Design review of a nanobody against a Priestia megaterium YcxB family protein

The target was a YcxB family protein from Priestia megaterium, possibly a single domain of it, and the binder was a nanobody (VHH). All structures and binding outcomes here were computed, and none was measured.

Target sequence: MMVTEDGLVEKSSKGEVKTPWLSITQIRETDEHLFILVSAMSGYVIPTSTFADVKALQQFKETLNVARAEKTG

Starting design: QVQLQESGGGLVQAGGSLRLSCTVSGRTSSTAYMGWFRQAAGKGREFVAAMLWHEGETYHTDSVKGRFTISKDSAKNTMYLQMNSLKPEDTAVYYCAHGGGRFNLSDPNYYDNWGQGTQVTVSS

This is the structural model for those sequences.
């Protein structure tokens, strides 16, 4: 998953998916997951174990928040 | 690799109850969400209920609210669907499903692993 100027880009064996910054309604962290919500029942879920440590997770969240703020600004 | 096995289906009279089980094996620590879907003869798979596995939040389609309850037993790696006040319209093959990553909880295309299904038949 990549943070870009226009949103999140996910590349997989199924192709490329773009999620515009304005479509993200909430970023939510729990003990087990980081949720990037597009609606109440849809979005992305990333295991917190994907990050090397808490600092890496918080840096990723800050990167997302900064990028989102630049588009809503 | 996640493997799913449903059980608990059967024949029941209208107004009756059944509890379906879905046992999860393999790499269960990566489970983000799970769901129940059903497929009546000649129809597509219809969303019934889903839950966020670790967070515990649950979602039900309107036609089953108040009658069906999704739950889990984490120690047994098992998801349940308690089905009360069953109607003939609930007759279908019930499937459990597992997913993570990009999601839409009500859309079967967003689930990666499926069980084989268990038949539920509700007679009038």
């Amino acid at each position: 998953m990549m943070v870009t100027e226009d949103g999140l880009v996910e590349k997989s064996s199924k192709g490329e998916v773009k999620t515009p910054w304005l479509s993200i309604t909430q970023i939510r962290e729990t003990d087990e997951h980081l949720f990037i919500l597009v609606s109440a029942m849809s979005g992305y879920v990333i295991p917190t174990s994907t990050f090397a440590d808490v600092k890496a997770l918080q840096q990723f969240k800050e990167t997302l928040n900064v990028a989102r703020a630049e588009k809503t600004g | 690799q996640v493997q799913l096995q449903e059980s608990g289906g059967g024949l029941v009279q209208a107004g009756g109850s059944l509890r379906l089980s879905c046992t999860v094996s393999g790499r269960t620590s990566s489970t983000a969400y799970m769901g129940w879907f059903r497929q009546a003869a000649g129809k597509g798979r219809e969303f019934v209920a889903a839950m966020l596995w670790h967070e515990g939040e649950t979602y039900h389609t309107d036609s089953v609210k108040g009658r069906f309850t999704i739950s889990k037993d984490s120690a047994k790696n098992t998801m349940y669907l308690q089905m009360n006040s069953l109607k003939p319209e609930d007759t279908a093959v019930y499937y459990c499903a597992h997913g993570g990553g990009r999601f839409n909880l009500s859309d079967p295309n967003y689930y990666d692993n499926w069980g084989q299904g268990t038949q539920v038949t509700v007679s009038s």

The starting design sat against a group of target strands and their adjoining loops. (Numbering is sequential along each chain, not an antibody scheme.) CDR3 formed backbone-to-backbone hydrogen bonds from G101, F103 and L105 to target V45, G43 and M41, respectively. Binder F103 also lay across target F35, L37 and M41 through V45, while binder R102 rested on target V17 and Y44.

In CDR2, L52 touched target F35, H54 lay against target E32 and H33, E55 hydrogen-bonded to target T30 and H33, and E57 formed a salt bridge with target R28. CDR1 residues A32 and Y33 met target V45, and binder F47 and Y59 met target M41. Each trial mutated the current lead, the best design up to that point, and was compared with it.

Trial 1. With L105->V, the binder's predicted engagement with the target was severely impaired. The CDR3 leucine had packed against target M41 and shared a backbone hydrogen bond with it, but the variant could not be placed reliably. Valine is shorter and branches next to the backbone, so it may have lacked the reach or disturbed the loop. The starting design remained the lead.

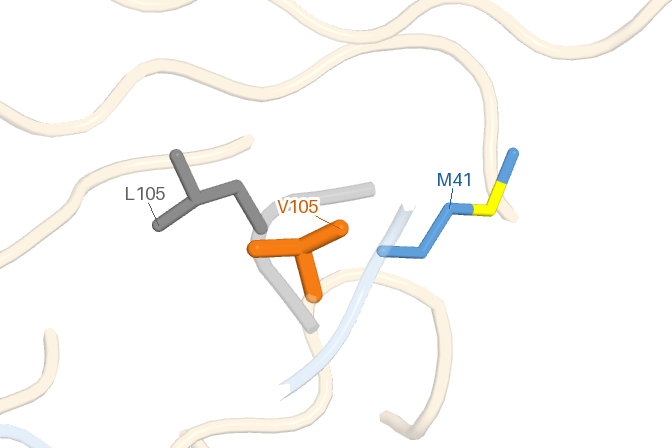
Binder L105->V is shown beside target M41, with the old side chain in gray, the new one in orange and target residues in blue. Each close-up shows one of several predicted models, with close polar atoms joined by dashes; some don't hold up in repeat predictions, and the text doesn't count them.

Trial 2. According to the model, H54->F likely diminished binding. The CDR2 histidine had rested against target E32 and H33, and no dependable pose emerged with phenylalanine. The mutation kept a ring but removed its polar nitrogens, which plausibly suited the acidic E32 better than a pure hydrocarbon did. It was dropped.

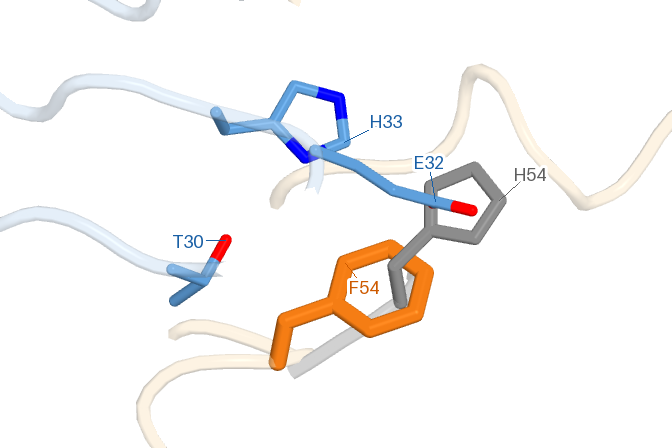
Binder H54->F is shown with target T30, E32 and H33.

Trial 3. Under L52->F, predicted affinity moved upward. This CDR2 position contacted target F35 both before and after, so the benefit did not come from a new partner. A broad, flat ring probably covered the target's aromatic side chain better than leucine had. F52 was carried forward.

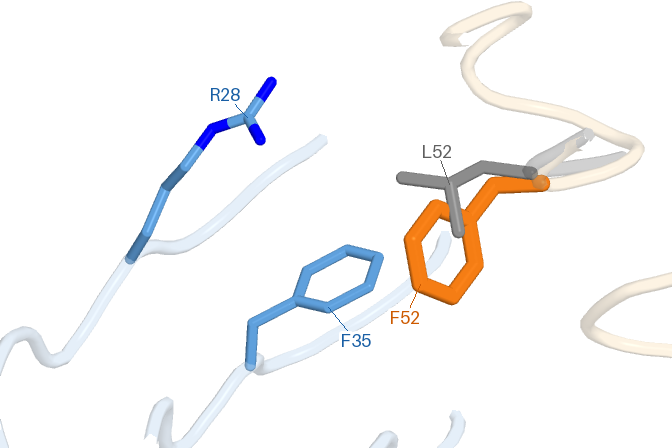
Binder L52->F is shown with target R28 and F35.

Trial 4. The R102->Y variant gave a predicted affinity gain. In CDR3, tyrosine kept arginine's packing on target V17 and Y44, extended it to G43, and added a backbone hydrogen bond to target K14. That lysine also gained hydrogen bonds with the backbone of binder G100 and Y110, and a salt bridge with binder D112. The ring likely suited the nonpolar patch, and removing a positive charge may have let K14 approach. Y102 joined the current lead.

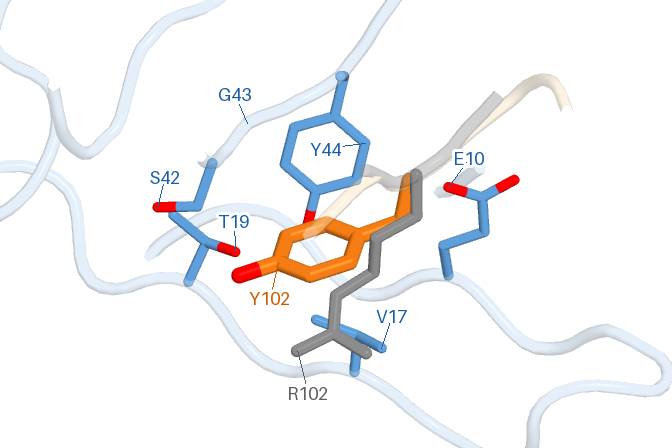
Binder R102->Y is shown with target E10, V17, G43 and Y44.

Trial 5. When G101->S was applied, predicted binding went down sharply. Serine retained this CDR3 position's backbone bond to target V45 and added a hydrogen bond to target E10. However, binder G100 and Y110 both lost their bonds to target K14. The loop may have needed glycine's small size or conformational freedom to hold that arrangement. G101 stayed.

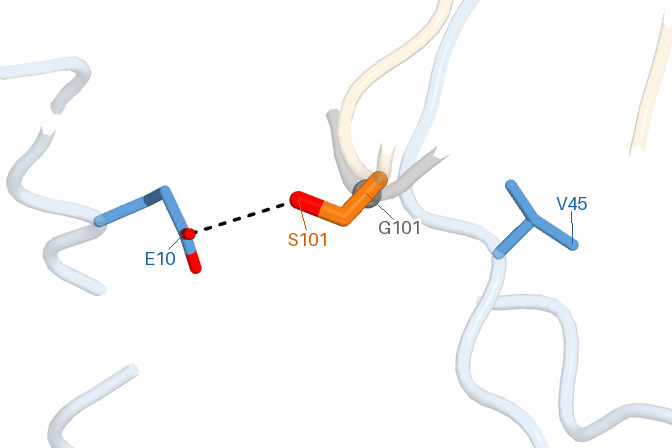
Binder G101->S is shown with target E10 and V45.

Trial 6. For E55->D/Y102->R/N109->E, the computed verdict was a large loss. The shorter D55 gave up hydrogen bonds to target T30 and H33 and paired with target R28 instead. R102 kept target V17 and Y44 but lost G43 and K14, and binder G100 and Y110 also let go of K14. Binder N109 had only grazed that lysine, and E109 found no stable partner. Undoing the tyrosine from trial 4 probably contributed, although the mutations could not be separated. None was kept.

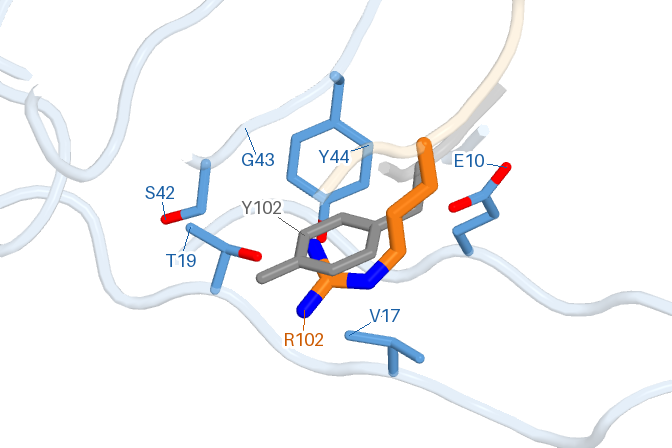
Binder Y102->R is shown with target V17, G43 and Y44.

Trial 7. Once the binder took on Y102->W, its modelled engagement was impaired. Tryptophan still covered target V17 and Y44 and reached E10, but it lost the G43 contact and the bond to K14. Neighbouring binder F103 also came away from target L37. The double ring seemed too bulky to sit as tyrosine had, and Y102 was retained.

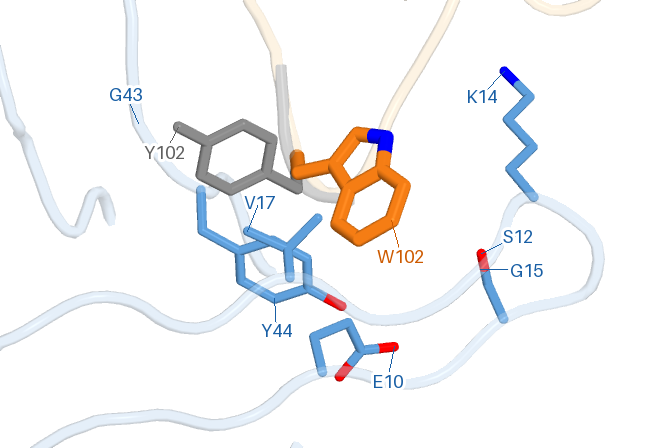
Binder Y102->W is shown with target E10, K14, V17, G43 and Y44.

Trial 8. The model indicated that G101->Y greatly diminished binding. The backbone bond to target V45 survived, and the new ring reached target P47. Yet binder Y102 left target G43, and binder G100 and Y110 again lost target K14. A small and a large side chain had now broken the same bonds, suggesting that the loop depended on glycine itself. The lead was unchanged.

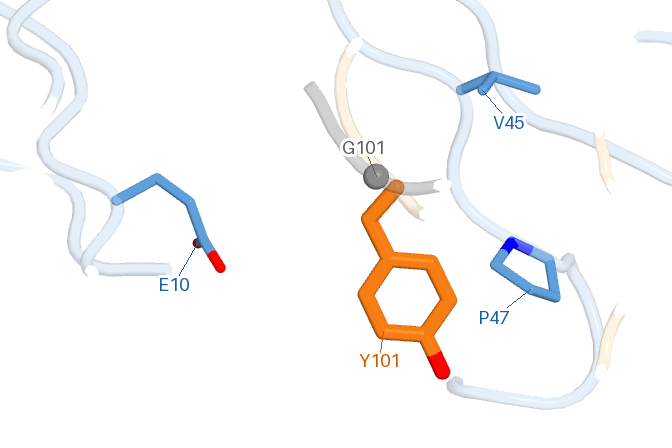
Binder G101->Y is shown with target E10, V45 and P47.

Trial 9. Under Y59->R/F103->Y/L105->P, predicted affinity fell steeply, and the model found no convincing placement. All three original residues had touched target M41, with F103 spanning much of the adjacent strand. Proline has no backbone NH to donate, and tyrosine brought a hydroxyl to a largely nonpolar site. Either could have hurt, but this trial isolated no cause. The set was discarded.

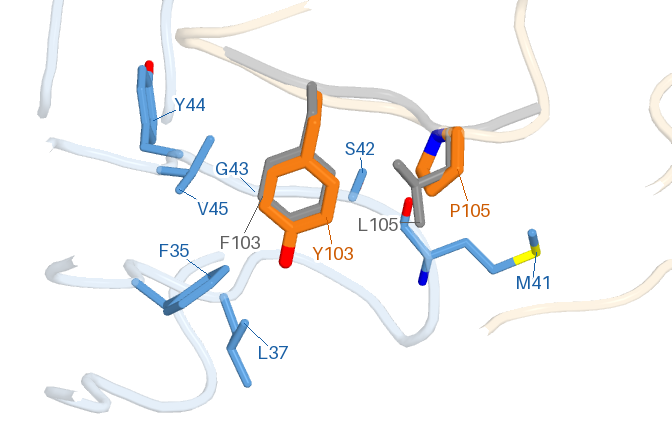
Binder F103->Y/L105->P is shown with target F35, L37 and M41 through V45.

Trial 10. The E55->Y/Y102->H/D112->N variant gave a large predicted affinity loss. Y55 packed on target R28, T30 and F35 but lacked glutamate's hydrogen bonds. H102 held only target V17 and Y44, while neutral N112 lost the salt bridge to target K14. Binder H54 shifted to pack on target T30 and hydrogen-bond to E32. The combined loss of polar anchors offered a plausible explanation, with no single mutation accountable. All three were dropped.

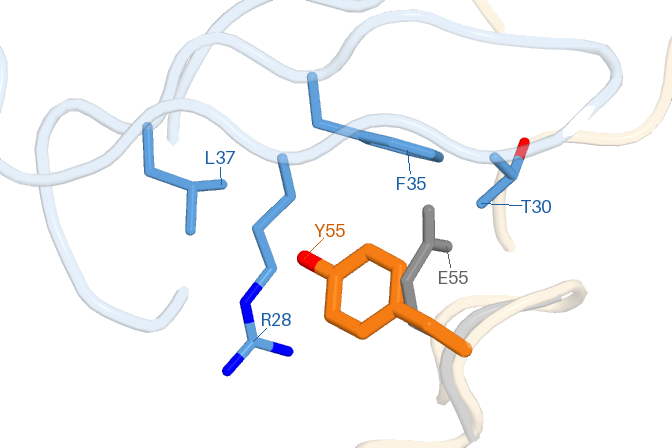
Binder E55->Y is shown with target R28, T30, F35 and L37, with the old binder laid onto the new pose.

Trial 11. With Y33->H applied to CDR1, predicted binding went down. In the current lead, this tyrosine packed on target V45 and hydrogen-bonded to target K14. Histidine made no lasting contact, and binder Y110 lost its own bond to K14. The shorter side chain was probably unable to bridge the two target residues, so Y33 stayed.

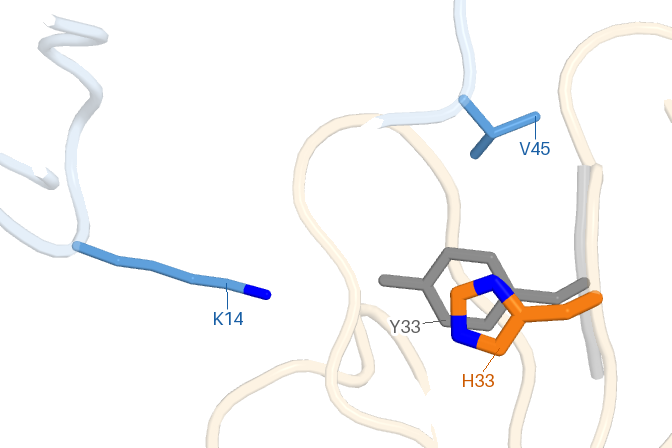
Binder Y33->H is shown with target K14 and V45.

Trial 12. The computed verdict on E57->W/N104->K/Y111->W was a gain. In CDR2, W57 traded the salt bridge with target R28 for packing across R28, T30 and F35, a surface where an indole can lie against both arginine and phenylalanine. In CDR3, K104 settled on target S42, which asparagine had only brushed. W111 grazed target K14, where tyrosine had made no steady contact, and binder F103 lost target L37. The added packing may have outweighed the losses, but credit belonged to the set. All three entered the current lead.

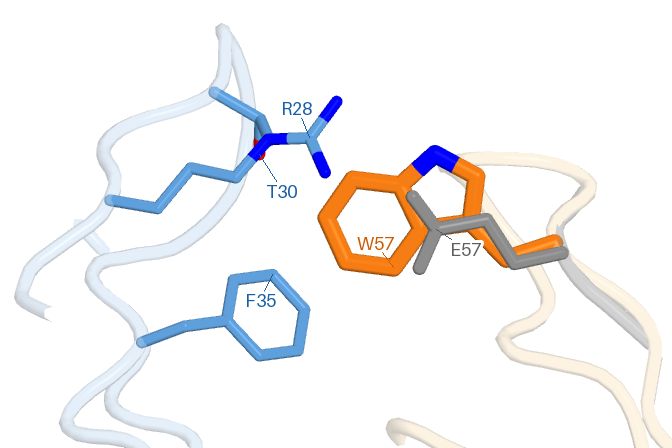
Binder E57->W is shown with target R28, T30 and F35.

Trial 13. When the binder took on E55->P/G101->P/Y102->K, its predicted engagement was badly impaired, and no trustworthy pose remained. The mutations removed the carboxylate that had bonded to target T30 and H33, stiffened the backbone next to target V45, and replaced the ring on target V17 and Y44 with a positive charge. Each was a plausible liability, though their shares were unknown. None was carried forward.

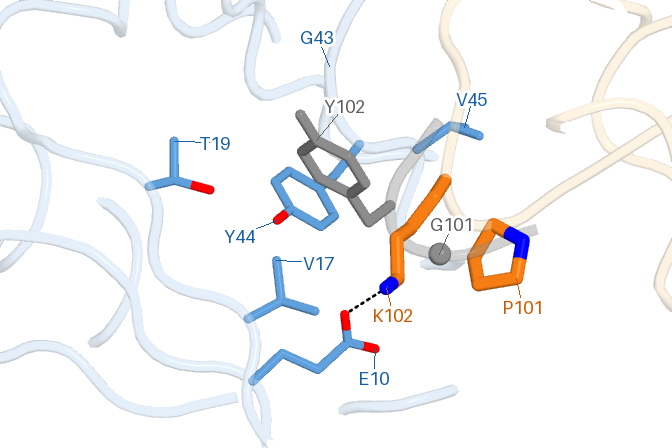
Binder G101->P/Y102->K is shown with target V17, G43, Y44 and V45.

Trial 14. By the model's account, F52->I strongly diminished binding. Phenylalanine in the current lead touched both target F35 and V45, whereas isoleucine reached only F35. Hydrophobicity alone was apparently not enough, and the ring's length and flat face likely mattered. F52 was retained.

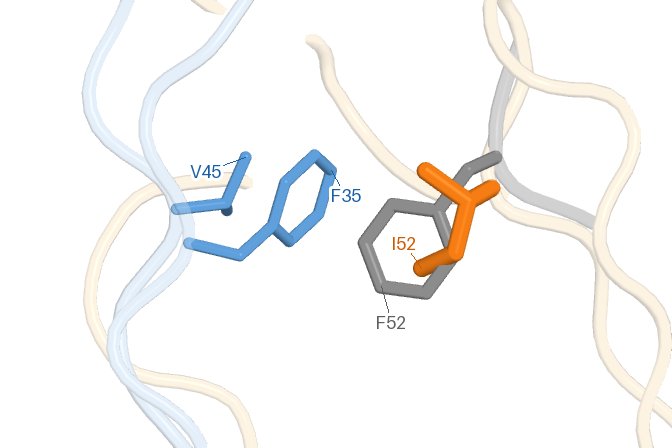
Binder F52->I is shown with target F35 and V45.

Trial 15. Under F52->L, a return to the starting residue, predicted affinity dropped markedly. Leucine also kept target F35 and missed V45, and binder W57 lost its contact with target T30. Together with trials 3 and 14, this favored an aromatic ring at position 52, perhaps partly as a support for W57. The lead stood.

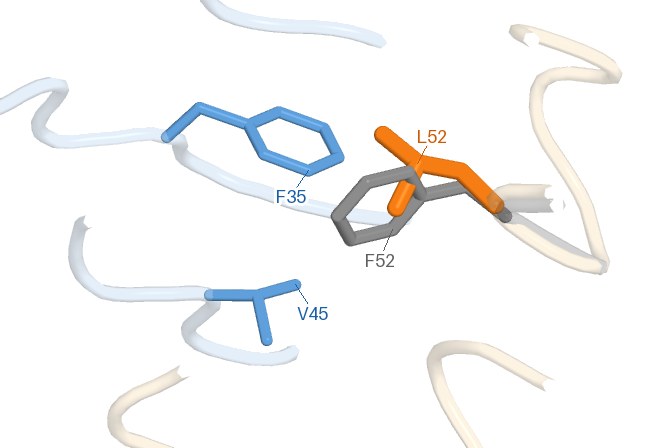
Binder F52->L is shown with target F35 and V45.

Trial 16. The A32->F variant gave a predicted affinity loss. This CDR1 alanine lay against target H33 and V45, and phenylalanine kept both while adding target P47. The contacts did not explain the decline, although crowding was possible. A32 stayed.

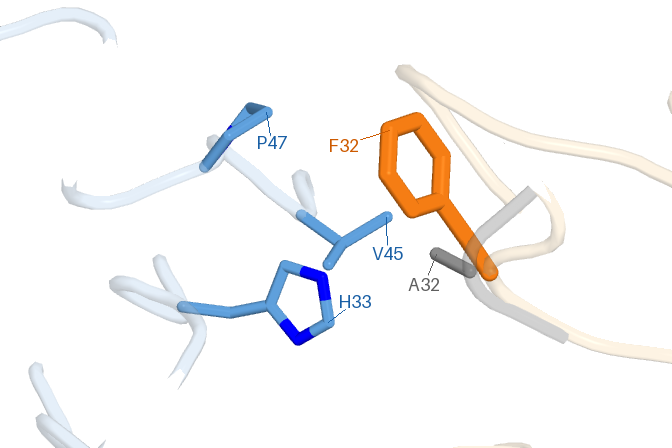
Binder A32->F is shown with target H33, V45 and P47.

Trial 17. When F103->Q was applied, modelled binding went down heavily. Glutamine preserved the backbone bond to target G43, but of the packing along M41 through V45, only S42 remained. Binder Y33 also lost target V45. A flexible polar amide was evidently a poor substitute for a ring on this surface, even with the backbone pairing intact. F103 was kept.

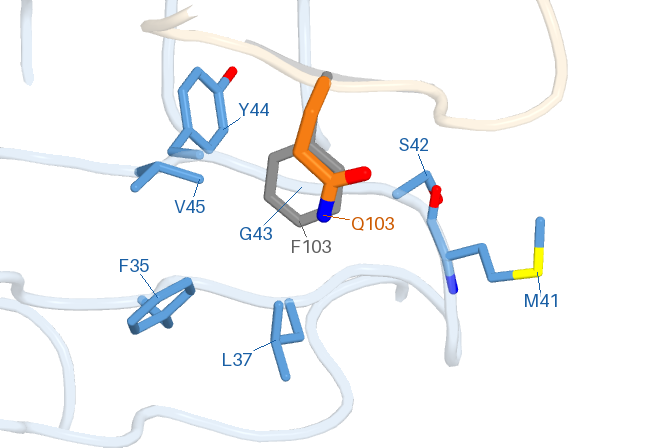
Binder F103->Q is shown with target F35, L37 and M41 through V45.

Trial 18. For E55->N, the predicted verdict was a loss. Glutamate had hydrogen-bonded to target T30 and H33 and packed against both, as well as F35. Asparagine merely skimmed T30 and F35. This mutation isolated position 55 and pointed to a need for glutamate's reach, its charge or both. It was not adopted.

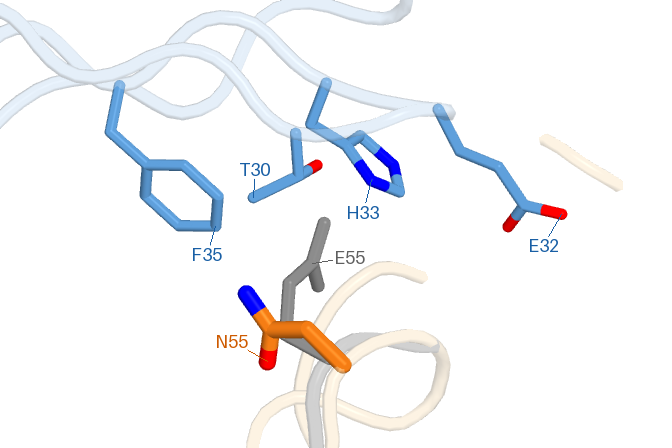
Binder E55->N is shown with target T30, E32, H33 and F35.

Trial 19. With Y59->R in CDR2, predicted engagement was essentially preserved. Arginine's long chain still packed on target M41, and it added a hydrogen bond to the backbone of target A40. Meanwhile, binder F52 lost target V45 and binder K104 lost target S42, which may have offset that bond. This tolerance suggested that the CDR3 mutations had driven the loss in trial 9, although the lead had changed since then. Y59 remained.

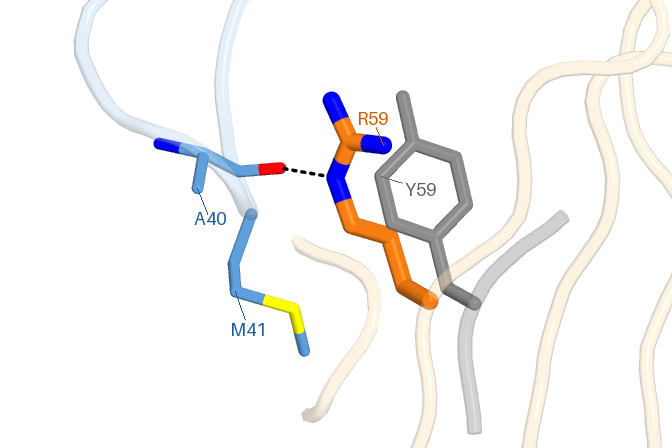
Binder Y59->R is shown with target A40 and M41.

The best design overall was the one from trial 12, carrying L52->F/E57->W/R102->Y/N104->K/Y111->W. It was predicted to bind far better than the starting design, and its interface was modelled with confidence.

Final design: QVQLQESGGGLVQAGGSLRLSCTVSGRTSSTAYMGWFRQAAGKGREFVAAMFWHEGWTYHTDSVKGRFTISKDSAKNTMYLQMNSLKPEDTAVYYCAHGGGYFKLSDPNYWDNWGQGTQVTVSS

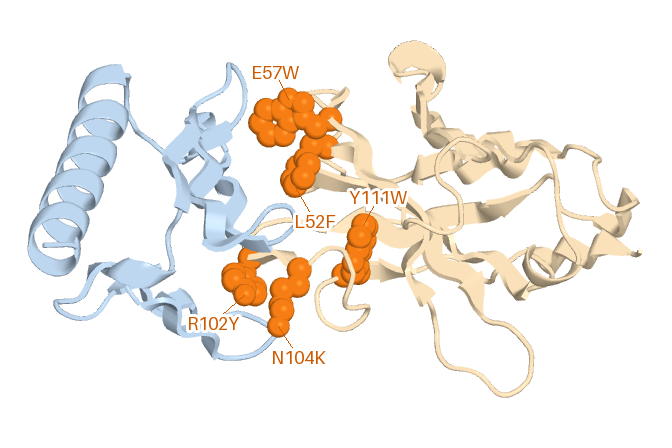
The whole final complex is shown with the target in pale blue, the binder in pale orange and the side chains that differ from the start as orange spheres.

For this target, the predictions favored a CDR3 whose backbone paired with target M41, G43 and V45 through binder positions 105, 103 and 101. They favored glycine at 101, tyrosine at 102 over target V17 and Y44, phenylalanine at 103 along the strand, and leucine at 105 against target M41. Target K14 offered a polar anchor, held in the final design by the backbone of binder Y110 and the charge of D112.

Outside CDR3, the predictions favored phenylalanine at binder position 52 across target F35 and V45, histidine at 54 beside target E32, and glutamate at 55 reaching target T30 and H33. Alanine at 32 and tyrosine at 33 suited the surface around target V45. Binder W57, K104 and W111 were supported only as a group, and position 59 accepted either tyrosine or arginine.

The predictions argued against adding a side chain at 101, extra bulk at 32 or 102, aliphatic residues at 52, valine at 105, and a polar amide at 103. New contacts with target E10 or P47 never came with a predicted improvement, so they were no reason to disturb the existing packing or the bonds to target K14.